# A minibinder against a DUF3168 protein, swap by swap

Our starting design is a 69-residue minibinder that lays its first helix across the strands of its target, a DUF3168 domain-containing protein from Cupriavidus. Every structure and every effect we discuss is computed by a prediction model, not measured.

Here is the target: MSKALEILQAIKERLATIRVAGGYQTDIGVRVYLGREFGNDEQDPVPLASLHDGSGENKSDMRPHAGTNTWARSFVIEAFDVCDPDNPLVKAHALIADIKRAVFKDGGLDGLVMNLRIVGDRAMPRAAGSKTVCAQVLGAVEYLEKPTAP

And here is the starting binder: KISTDLFIKLDGYLFTLKREIKFRNKNKKEAKKKIDALDAYYQYLKDNPDEFKSDDEVIQALIDFFKKL

A model of the two together, with the target as the first chain:
């Protein structure tokens, strides 16, 4: 398993803890996907979250070396849930808060990374009258990777 | 070469703008055409960092391109 995938799996595990029974506002932890695309129809069961890989960038010099390189990687967490159609932002911000609390509770991801951080968030209501809402939380990590053991 | 901070921000904006395209376009073929165009322009921005004077200019260029879709 690559270091990048190991990091994404660890983030997914944190998302899976988001349950009302666990003291959160939402239950998006019941369905957590890695990179699943969702259209504009409302046919997928909600609540759900999907973790999307951004890209990785080697922050070290480009020189060949068997040592350790520092990488930066962006990611996006997208979540969908049922909302009050008259007040969709209430659920959207509950989703954002739950994700921030579960995923970004420390900067190290149990020693896998350095500098796990929130980059931004978006509350994304659908069309007027929709019974579901989308929210996104953008994040980044830095991590060490050996070129010979990616 | 673009900076790490710009790289991270552009990835985030790209994802948000693709979701917005999907929400605005019920027709899947129209949404795909716009997403493909946005992806192509995103690649152009990454390949041509010297065409812009600042990170904010690159971000604004991506947003301006989206607004024309």
């Amino acid at each position: 398993m690559s270091k990048a995938l190991e990091i994404l799996q660890a983030i997914k595990e944190r998302l899976a803890t988001i349950r009302v029974a666990g003291g959160y506002q939402t239950d998006i932890g019941v369905r957590v996907y890695l990179g699943r695309e969702f259209g504009n129809d409302e046919q997928d069961p909600v609540p759900l979250a999907s973790l999307h890989d951004g890209s990785g960038e080697n922050k070290s010099d480009m020189r060949p070396h068997a040592g350790t390189n520092t990488w930066a990687r962006s990611f996006v967490i997208e979540a969908f849930d049922v909302c009050d159609p008259d007040n969709p932002l209430v659920k959207a911000h509950a989703l954002i808060a739950d994700i921030k609390r579960a995923v970004f509770k420390d900067g190290g991801l149990d020693g896998l990374v350095m500098n796990l951080r929130i980059v931004g968030d978006r509350a994304m209501p659908r069309a007027a009258g929709s019974k579901t809402v989308c929210a996104q939380v953008l994040g980044a990590v830095e991590y060490l990777e050996k070129p010979t053991a990616p | 070469k673009i900076s790490t901070d710009l790289f991270i921000k552009l990835d985030g904006y790209l994802f948000t703008l693709k979701r917005e395209i999907k929400f605005r376009n019920k027709n899947k073929k129209e949404a795909k055409k716009k997403i493909d165009a946005l992806d192509a322009y995103y690649q152009y921005l990454k390949d041509n960092p010297d065409e812009f004077k600042s990170d904010d200019e690159v971000i604004q260029a991506l947003i301006d391109f989206f607004k024309k879709l």

Near one end of the helix, the binder's F7 and I8 rest on the sheet, while D11 hydrogen bonds to the target's S55 and S74. The binder's F15 and T16 occupy the middle, and R19, K22 and F23 reach toward the target's loops. Each mutant is made from, and compared with, the best design so far, which we call the parent sequence.

## The first helix on the sheet

We begin with F15->I. The binder's phenylalanine lies against the target's H52, V76, E78 and Q136. The predicted outcome, compared with the parent sequence, is a large loss in binding. The model cannot place this mutant with confidence. Isoleucine is hydrophobic too, but it is short and branched, and probably cannot cover what a flat ring covers.

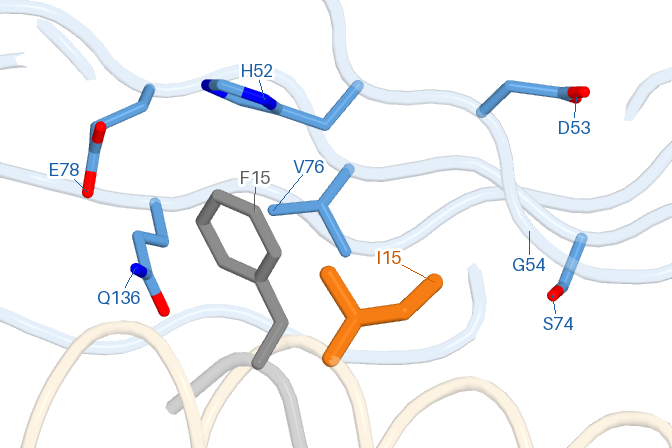
F15->I near the target's H52, V76, E78 and Q136, with the old side chain gray, the new one orange and target residues blue. In every panel, a dashed line is a polar contact in that particular model; the discussion ignores those that don't recur across predictions.

Now F15->N puts a small amide on that same patch. The model expects binding to fall steeply. Asparagine keeps only the contact with V76, so it likely leaves much of the patch uncovered.

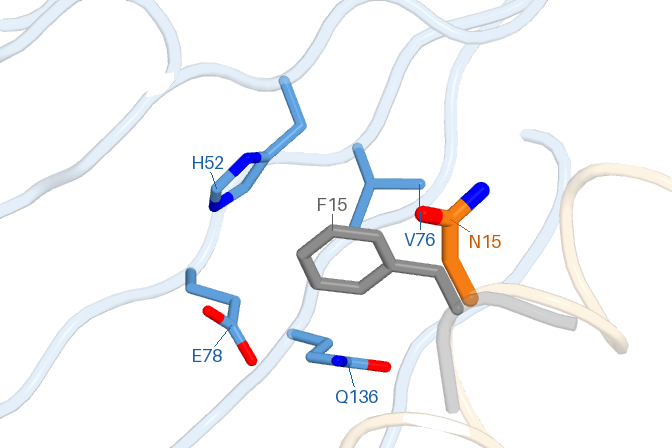
F15->N with the target's H52, V76, E78 and Q136.

Farther along the helix we have K22->Q, where the lysine forms a salt bridge with the target's E37. Given this swap, the model would expect diminished binding. The bridge gives way to a backbone hydrogen bond with the target's N40, and the binder's T16 and R19 lose hydrogen bonds to Q136 and F38. The cost may lie in those neighboring changes as well as in the charge.

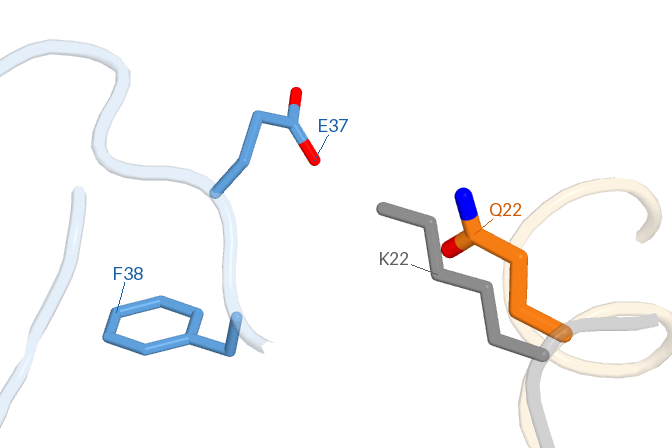
K22->Q beside the target's E37 and F38.

Next is I8->K. The isoleucine nestles among the target's S74, V119 and A140. As a result of the swap, much of the predicted affinity is lost, and no reliable binding arrangement emerges. A charge is presumably unwelcome on this largely nonpolar spot, especially with the target's R117 nearby.

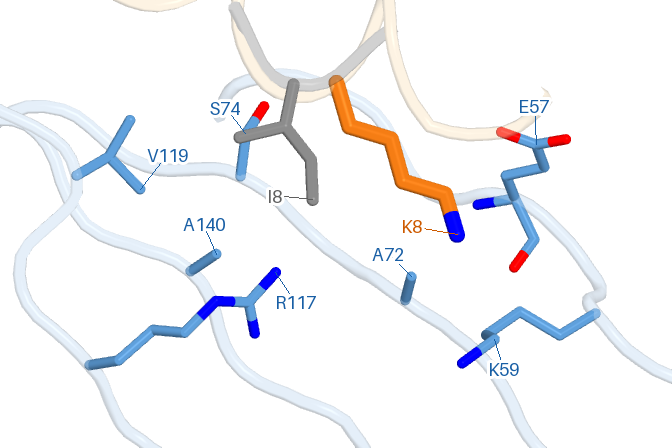
I8->K laid onto the parent's pose, near the target's S74, R117, V119 and A140.

With F15->L we return to the ring that covers H52, V76, E78 and Q136. What this mutant does to modelled binding is reduce it sharply. Leucine retains V76 but otherwise shifts to the target's D53, G54 and F75, while the binder's I8 and T16 lose contacts. Taken with isoleucine and asparagine, this suggests that the ring's size and shape matter beyond simple hydrophobicity.

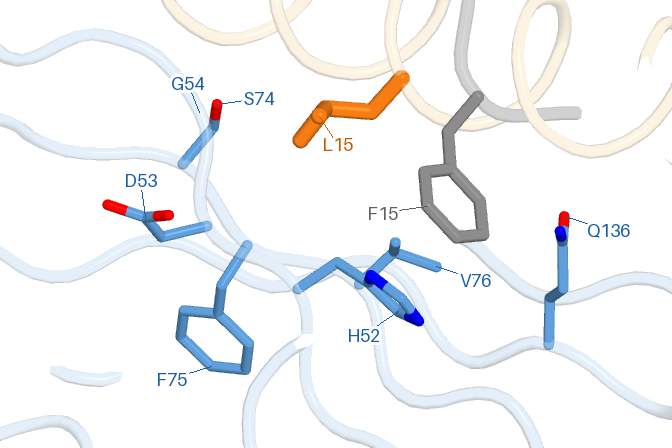
F15->L among the target's H52, D53, G54, F75 and V76.

## Around the first helix and out to a loop

Consider K18->R, at a lysine with no lasting contact with the target. The predicted outcome is a gain in binding, and this mutant becomes the parent sequence. Arginine makes no lasting contact either, and the binder's F23 loses its backbone hydrogen bond to N40. The contacts do not explain the gain.

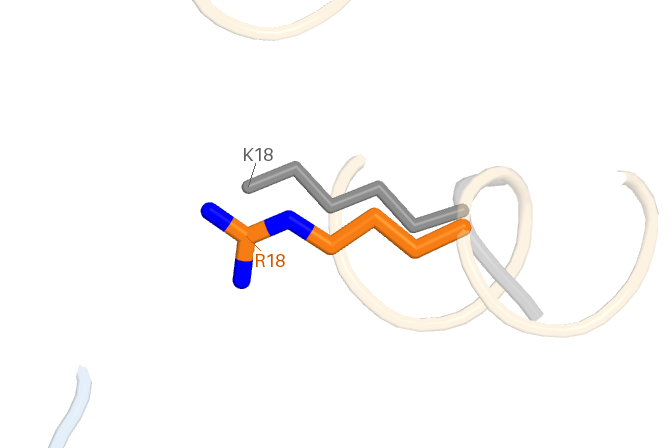
K18->R, with no target residue close enough to draw.

Now take K9->L + T16->V + R19->K. The binder's K9 grazes L138, and T16 touches R122 and M124 and hydrogen bonds to Q136. R19 forms a salt bridge with E78, bonds to the backbone of F38 and G39, and lies along F80, M124 and C134. The model expects binding to fall a long way, and finds no convincing placement. Disrupting the arginine's network is a plausible cause, but this mutant cannot separate the swaps.

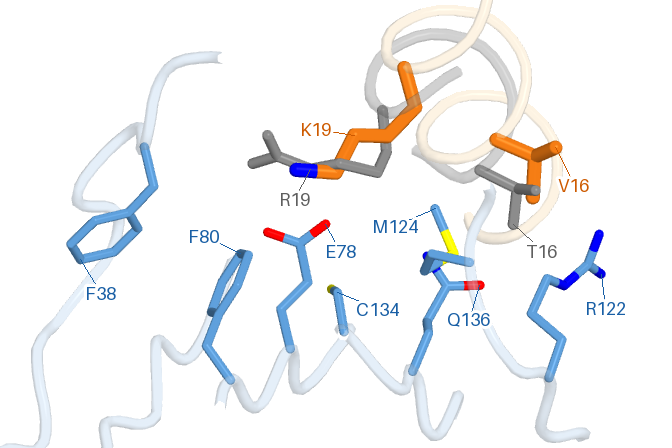
R19->K and T16->V near the target's F38, E78, R122, M124 and Q136.

K53->E reverses a charge in a binder loop, where the lysine has no persistent target partner. The model would expect improved binding, so we carry the swap forward. The glutamate has no such partner either, though the binder's F7 now touches the target's A72. Any benefit is probably indirect, perhaps through overall charge or the binder's fold.

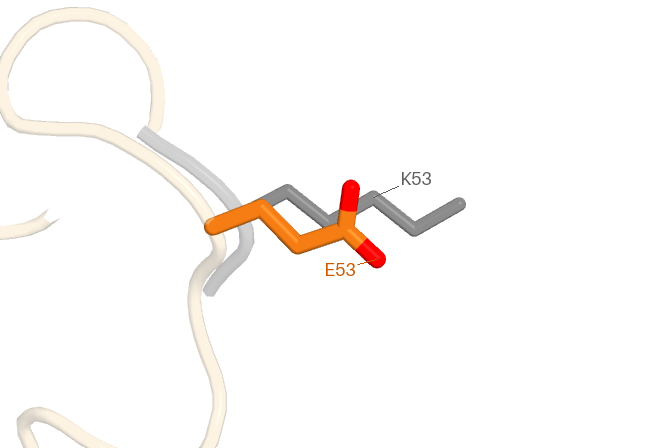
K53->E, with no target residue within drawing range.

Back on the first helix, R24->Q replaces an arginine that also makes no regular contact. As a result, predicted affinity is lost, and we keep the arginine. Glutamine makes no regular contact, and the interface offers no explanation.

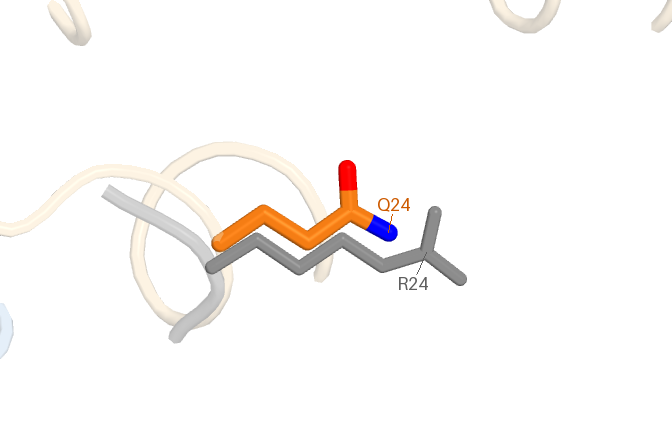
R24->Q, with no target residue near enough to show.

## The loop-facing end and the second helix

Here is T16->A + K22->L + F23->W. The threonine hydrogen bonds to the target's R122 and Q136 and touches M124. The lysine pairs with E37 and bonds to F38 and N40, and the phenylalanine rests on M124, R126 and C134. What this mutant does to predicted binding is improve it, and all three swaps enter the parent sequence.

A16 keeps a contact with R122 and a backbone hydrogen bond to Q136, while L22 only brushes the loop from E37 to N40. W23 spreads over F80, P125, R126, V133 and C134, with a backbone hydrogen bond to N40. Elsewhere, the binder's T4 gains a bond to K59 and I8 reaches L138. We cannot credit any single swap, but in this company the E37 salt bridge is dispensable.

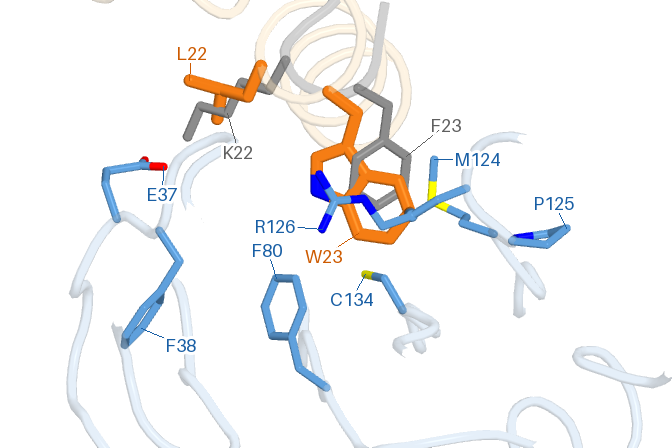
F23->W and K22->L with the target's E37, F38, F80, P125, R126 and C134.

On the second helix, K46->L replaces a lysine that hydrogen bonds to the target's S55. The predicted outcome is a loss in binding. Leucine cannot make that bond, and the binder's T4 and D5 release the target's K59. New hydrogen bonds, from the binder's Y42 to S55 and from T4 to E57, apparently do not compensate.

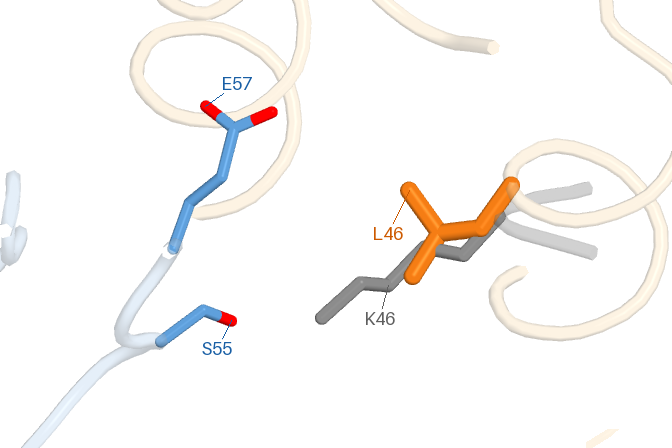
K46->L near the target's S55 and E57.

## Along the contact face of the first helix

Now A16->P, where the alanine touches the target's R122 and its backbone bonds to Q136. The model expects binding to fall sharply. Proline touches R122 and M124, but the Q136 bond disappears, as do the contacts of the binder's I8 with L138 and Y13 with R122. Lacking a backbone amide hydrogen, proline probably distorts the helix in mid-interface.

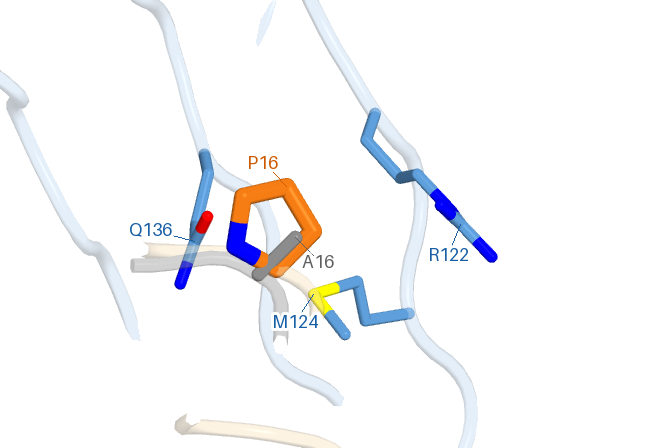
A16->P with the target's R122, M124 and Q136.

I8->D changes the isoleucine that now sits against S74, V119, L138 and A140. The model would expect greatly diminished binding, and it settles on no trustworthy complex. With both charges faring badly here, the likely requirement is nonpolar packing.

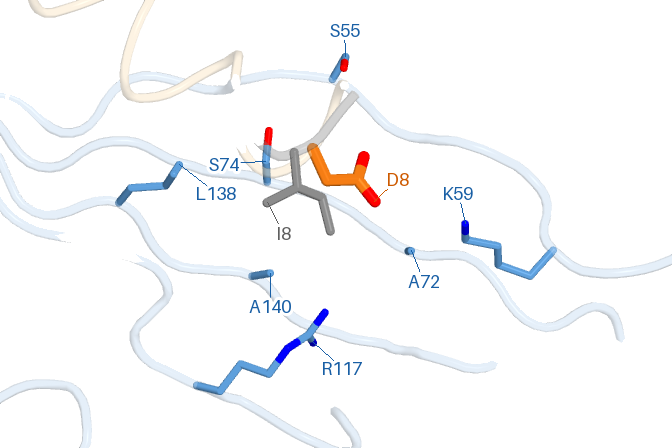
I8->D laid onto the parent's pose, near the target's S74, R117, L138 and A140.

Then comes F7->Y + I8->L + F15->R. The binder's F7 lies on G56, E57 and A72, and I8 fills the patch we just saw. F15 covers H52 and V76, with a backbone bond to Q136. As a result of these swaps, predicted affinity drops heavily, and the placement becomes uncertain. Our earlier mutants make the loss of F15 a natural suspect, but none of these swaps is tested alone.

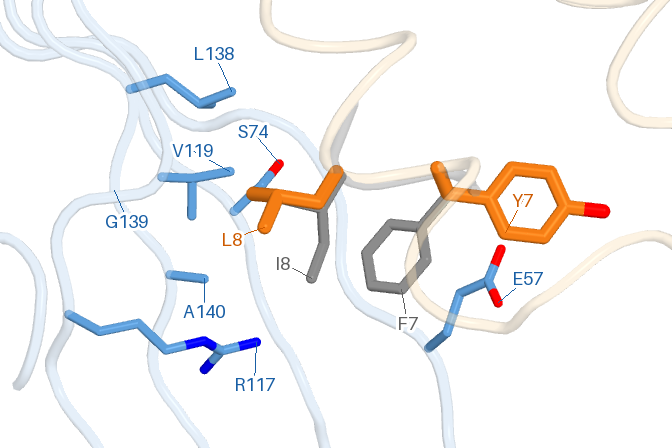
I8->L and F7->Y laid onto the parent's pose, near the target's E57, S74, V119, L138 and A140.

F7->I changes only the ring that lies on G56, E57 and A72. What this does to modelled binding is essentially nothing, and the parent sequence stays. Isoleucine touches just E57. The binder's T4 and D5 let go of K59, while Y42 gains a bond to S55. This end of the interface seems able to trade one contact for another.

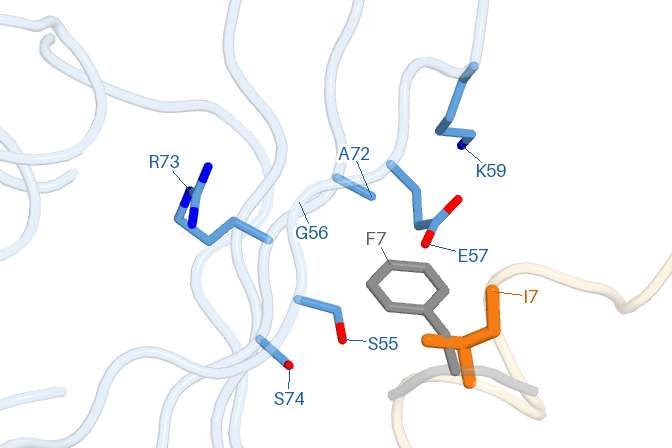
F7->I beside the target's G56, E57, K59 and A72.

In E20->V, we replace a glutamate that leans on the target's M124. The predicted outcome is a loss in binding. Valine hardly reaches the methionine, and the binder's T4 loses its bond to K59. A short, branched side chain may offer too little reach and suit the helix less well.

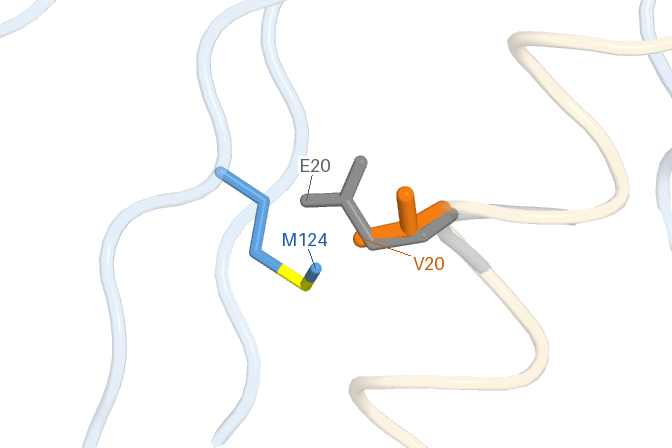
E20->V next to the target's M124.

W23->Y alters the ring spread across F80, P125, R126, V133 and C134, at a position whose backbone bonds to N40. The model expects binding to hold about level, and we keep tryptophan. Tyrosine rests against N40, P125 and R126, which suggests that a smaller aromatic ring is enough.

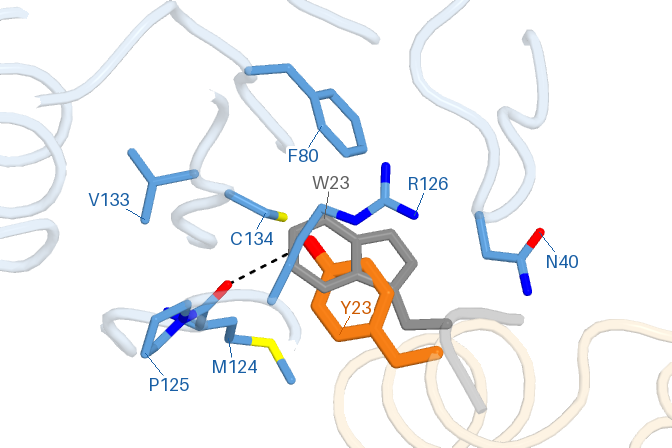
W23->Y among the target's N40, F80, P125, R126, V133 and C134.

Now we take R19->K by itself. The arginine pairs with E78, hydrogen bonds to the backbone of F38, and runs along F80, M124 and C134. The model would expect severely diminished binding, and cannot position the binder reliably. Lysine preserves the charge, so the likely need is for arginine's reach and its flat guanidinium group, which can bond to several partners at once. This swap could also account for the earlier triple mutant that contained it.

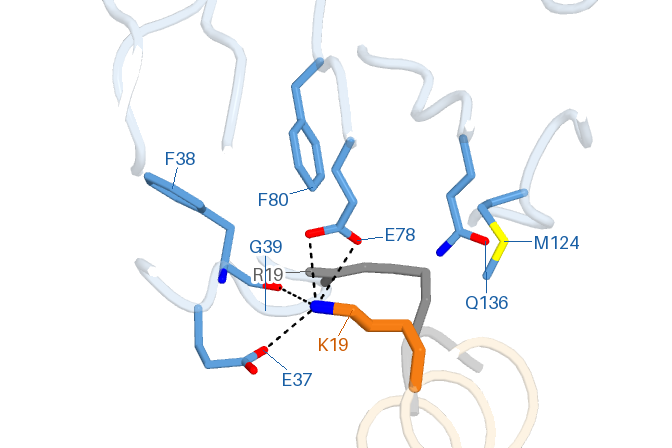
R19->K with the target's F38, E78, F80 and M124.

G12->T adds a side chain where the glycine just skims the target's R122, Q136 and L138. As a result, a great deal of predicted affinity is lost. Threonine meets V119 and L138, but the binder's I8 loses L138, D11 loses G54, and D5 loses its salt bridge to K59. The added bulk probably keeps the helix from seating closely.

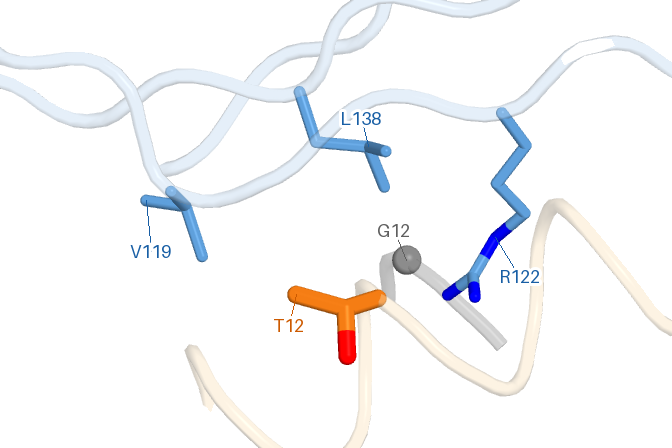
G12->T facing the target's V119, R122 and L138.

## The interface as a whole

Our best design carries T16->A + K18->R + K22->L + F23->W + K53->E. Its predicted binding is far better than the starting design's, and the model is confident in its interface.

Here is its sequence: KISTDLFIKLDGYLFALRREILWRNKNKKEAKKKIDALDAYYQYLKDNPDEFESDDEVIQALIDFFKKL

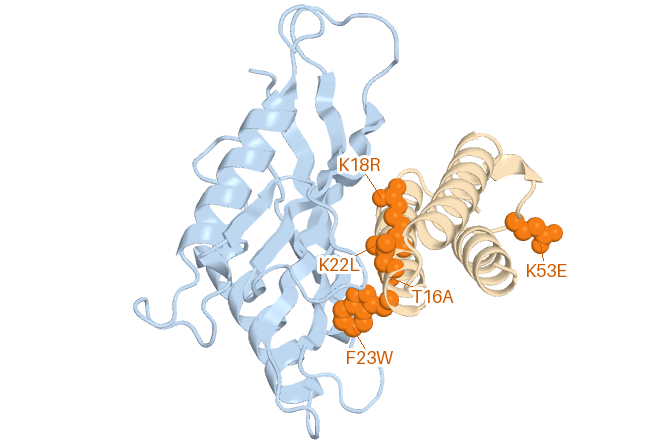
The final complex, with the target pale blue, the binder pale orange and side chains that differ from the start as orange spheres.

So what does this target want? The predictions favor an unbroken helix lying close to the sheet, held chiefly by three binder positions. Position 8 wants a nonpolar side chain, here isoleucine, against the target's V119, L138 and A140. Position 15 wants phenylalanine over H52 and V76. Position 19 wants arginine linking E78 to the backbone of F38.

Around these, the predictions favor glycine at binder position 12, glutamate at 20 against M124, and lysine at 46 bonding to S55. The binder's D11 bonds to S55 and S74, though no mutant tests it. There is more freedom at 7, where phenylalanine or isoleucine serves, and at 23, where tryptophan or tyrosine does. Alanine at 16 and leucine at 22 are supported only together with W23. The binder's R18, R24 and E53 are favored for reasons the contacts do not reveal.

The predictions argue against a charge at 8, added bulk at 12, a smaller side chain at 15, proline at 16, lysine at 19 and glutamine at 22. At positions 15 and 19, even a swap that keeps the hydrophobicity or the charge is expected to cost a great deal of binding.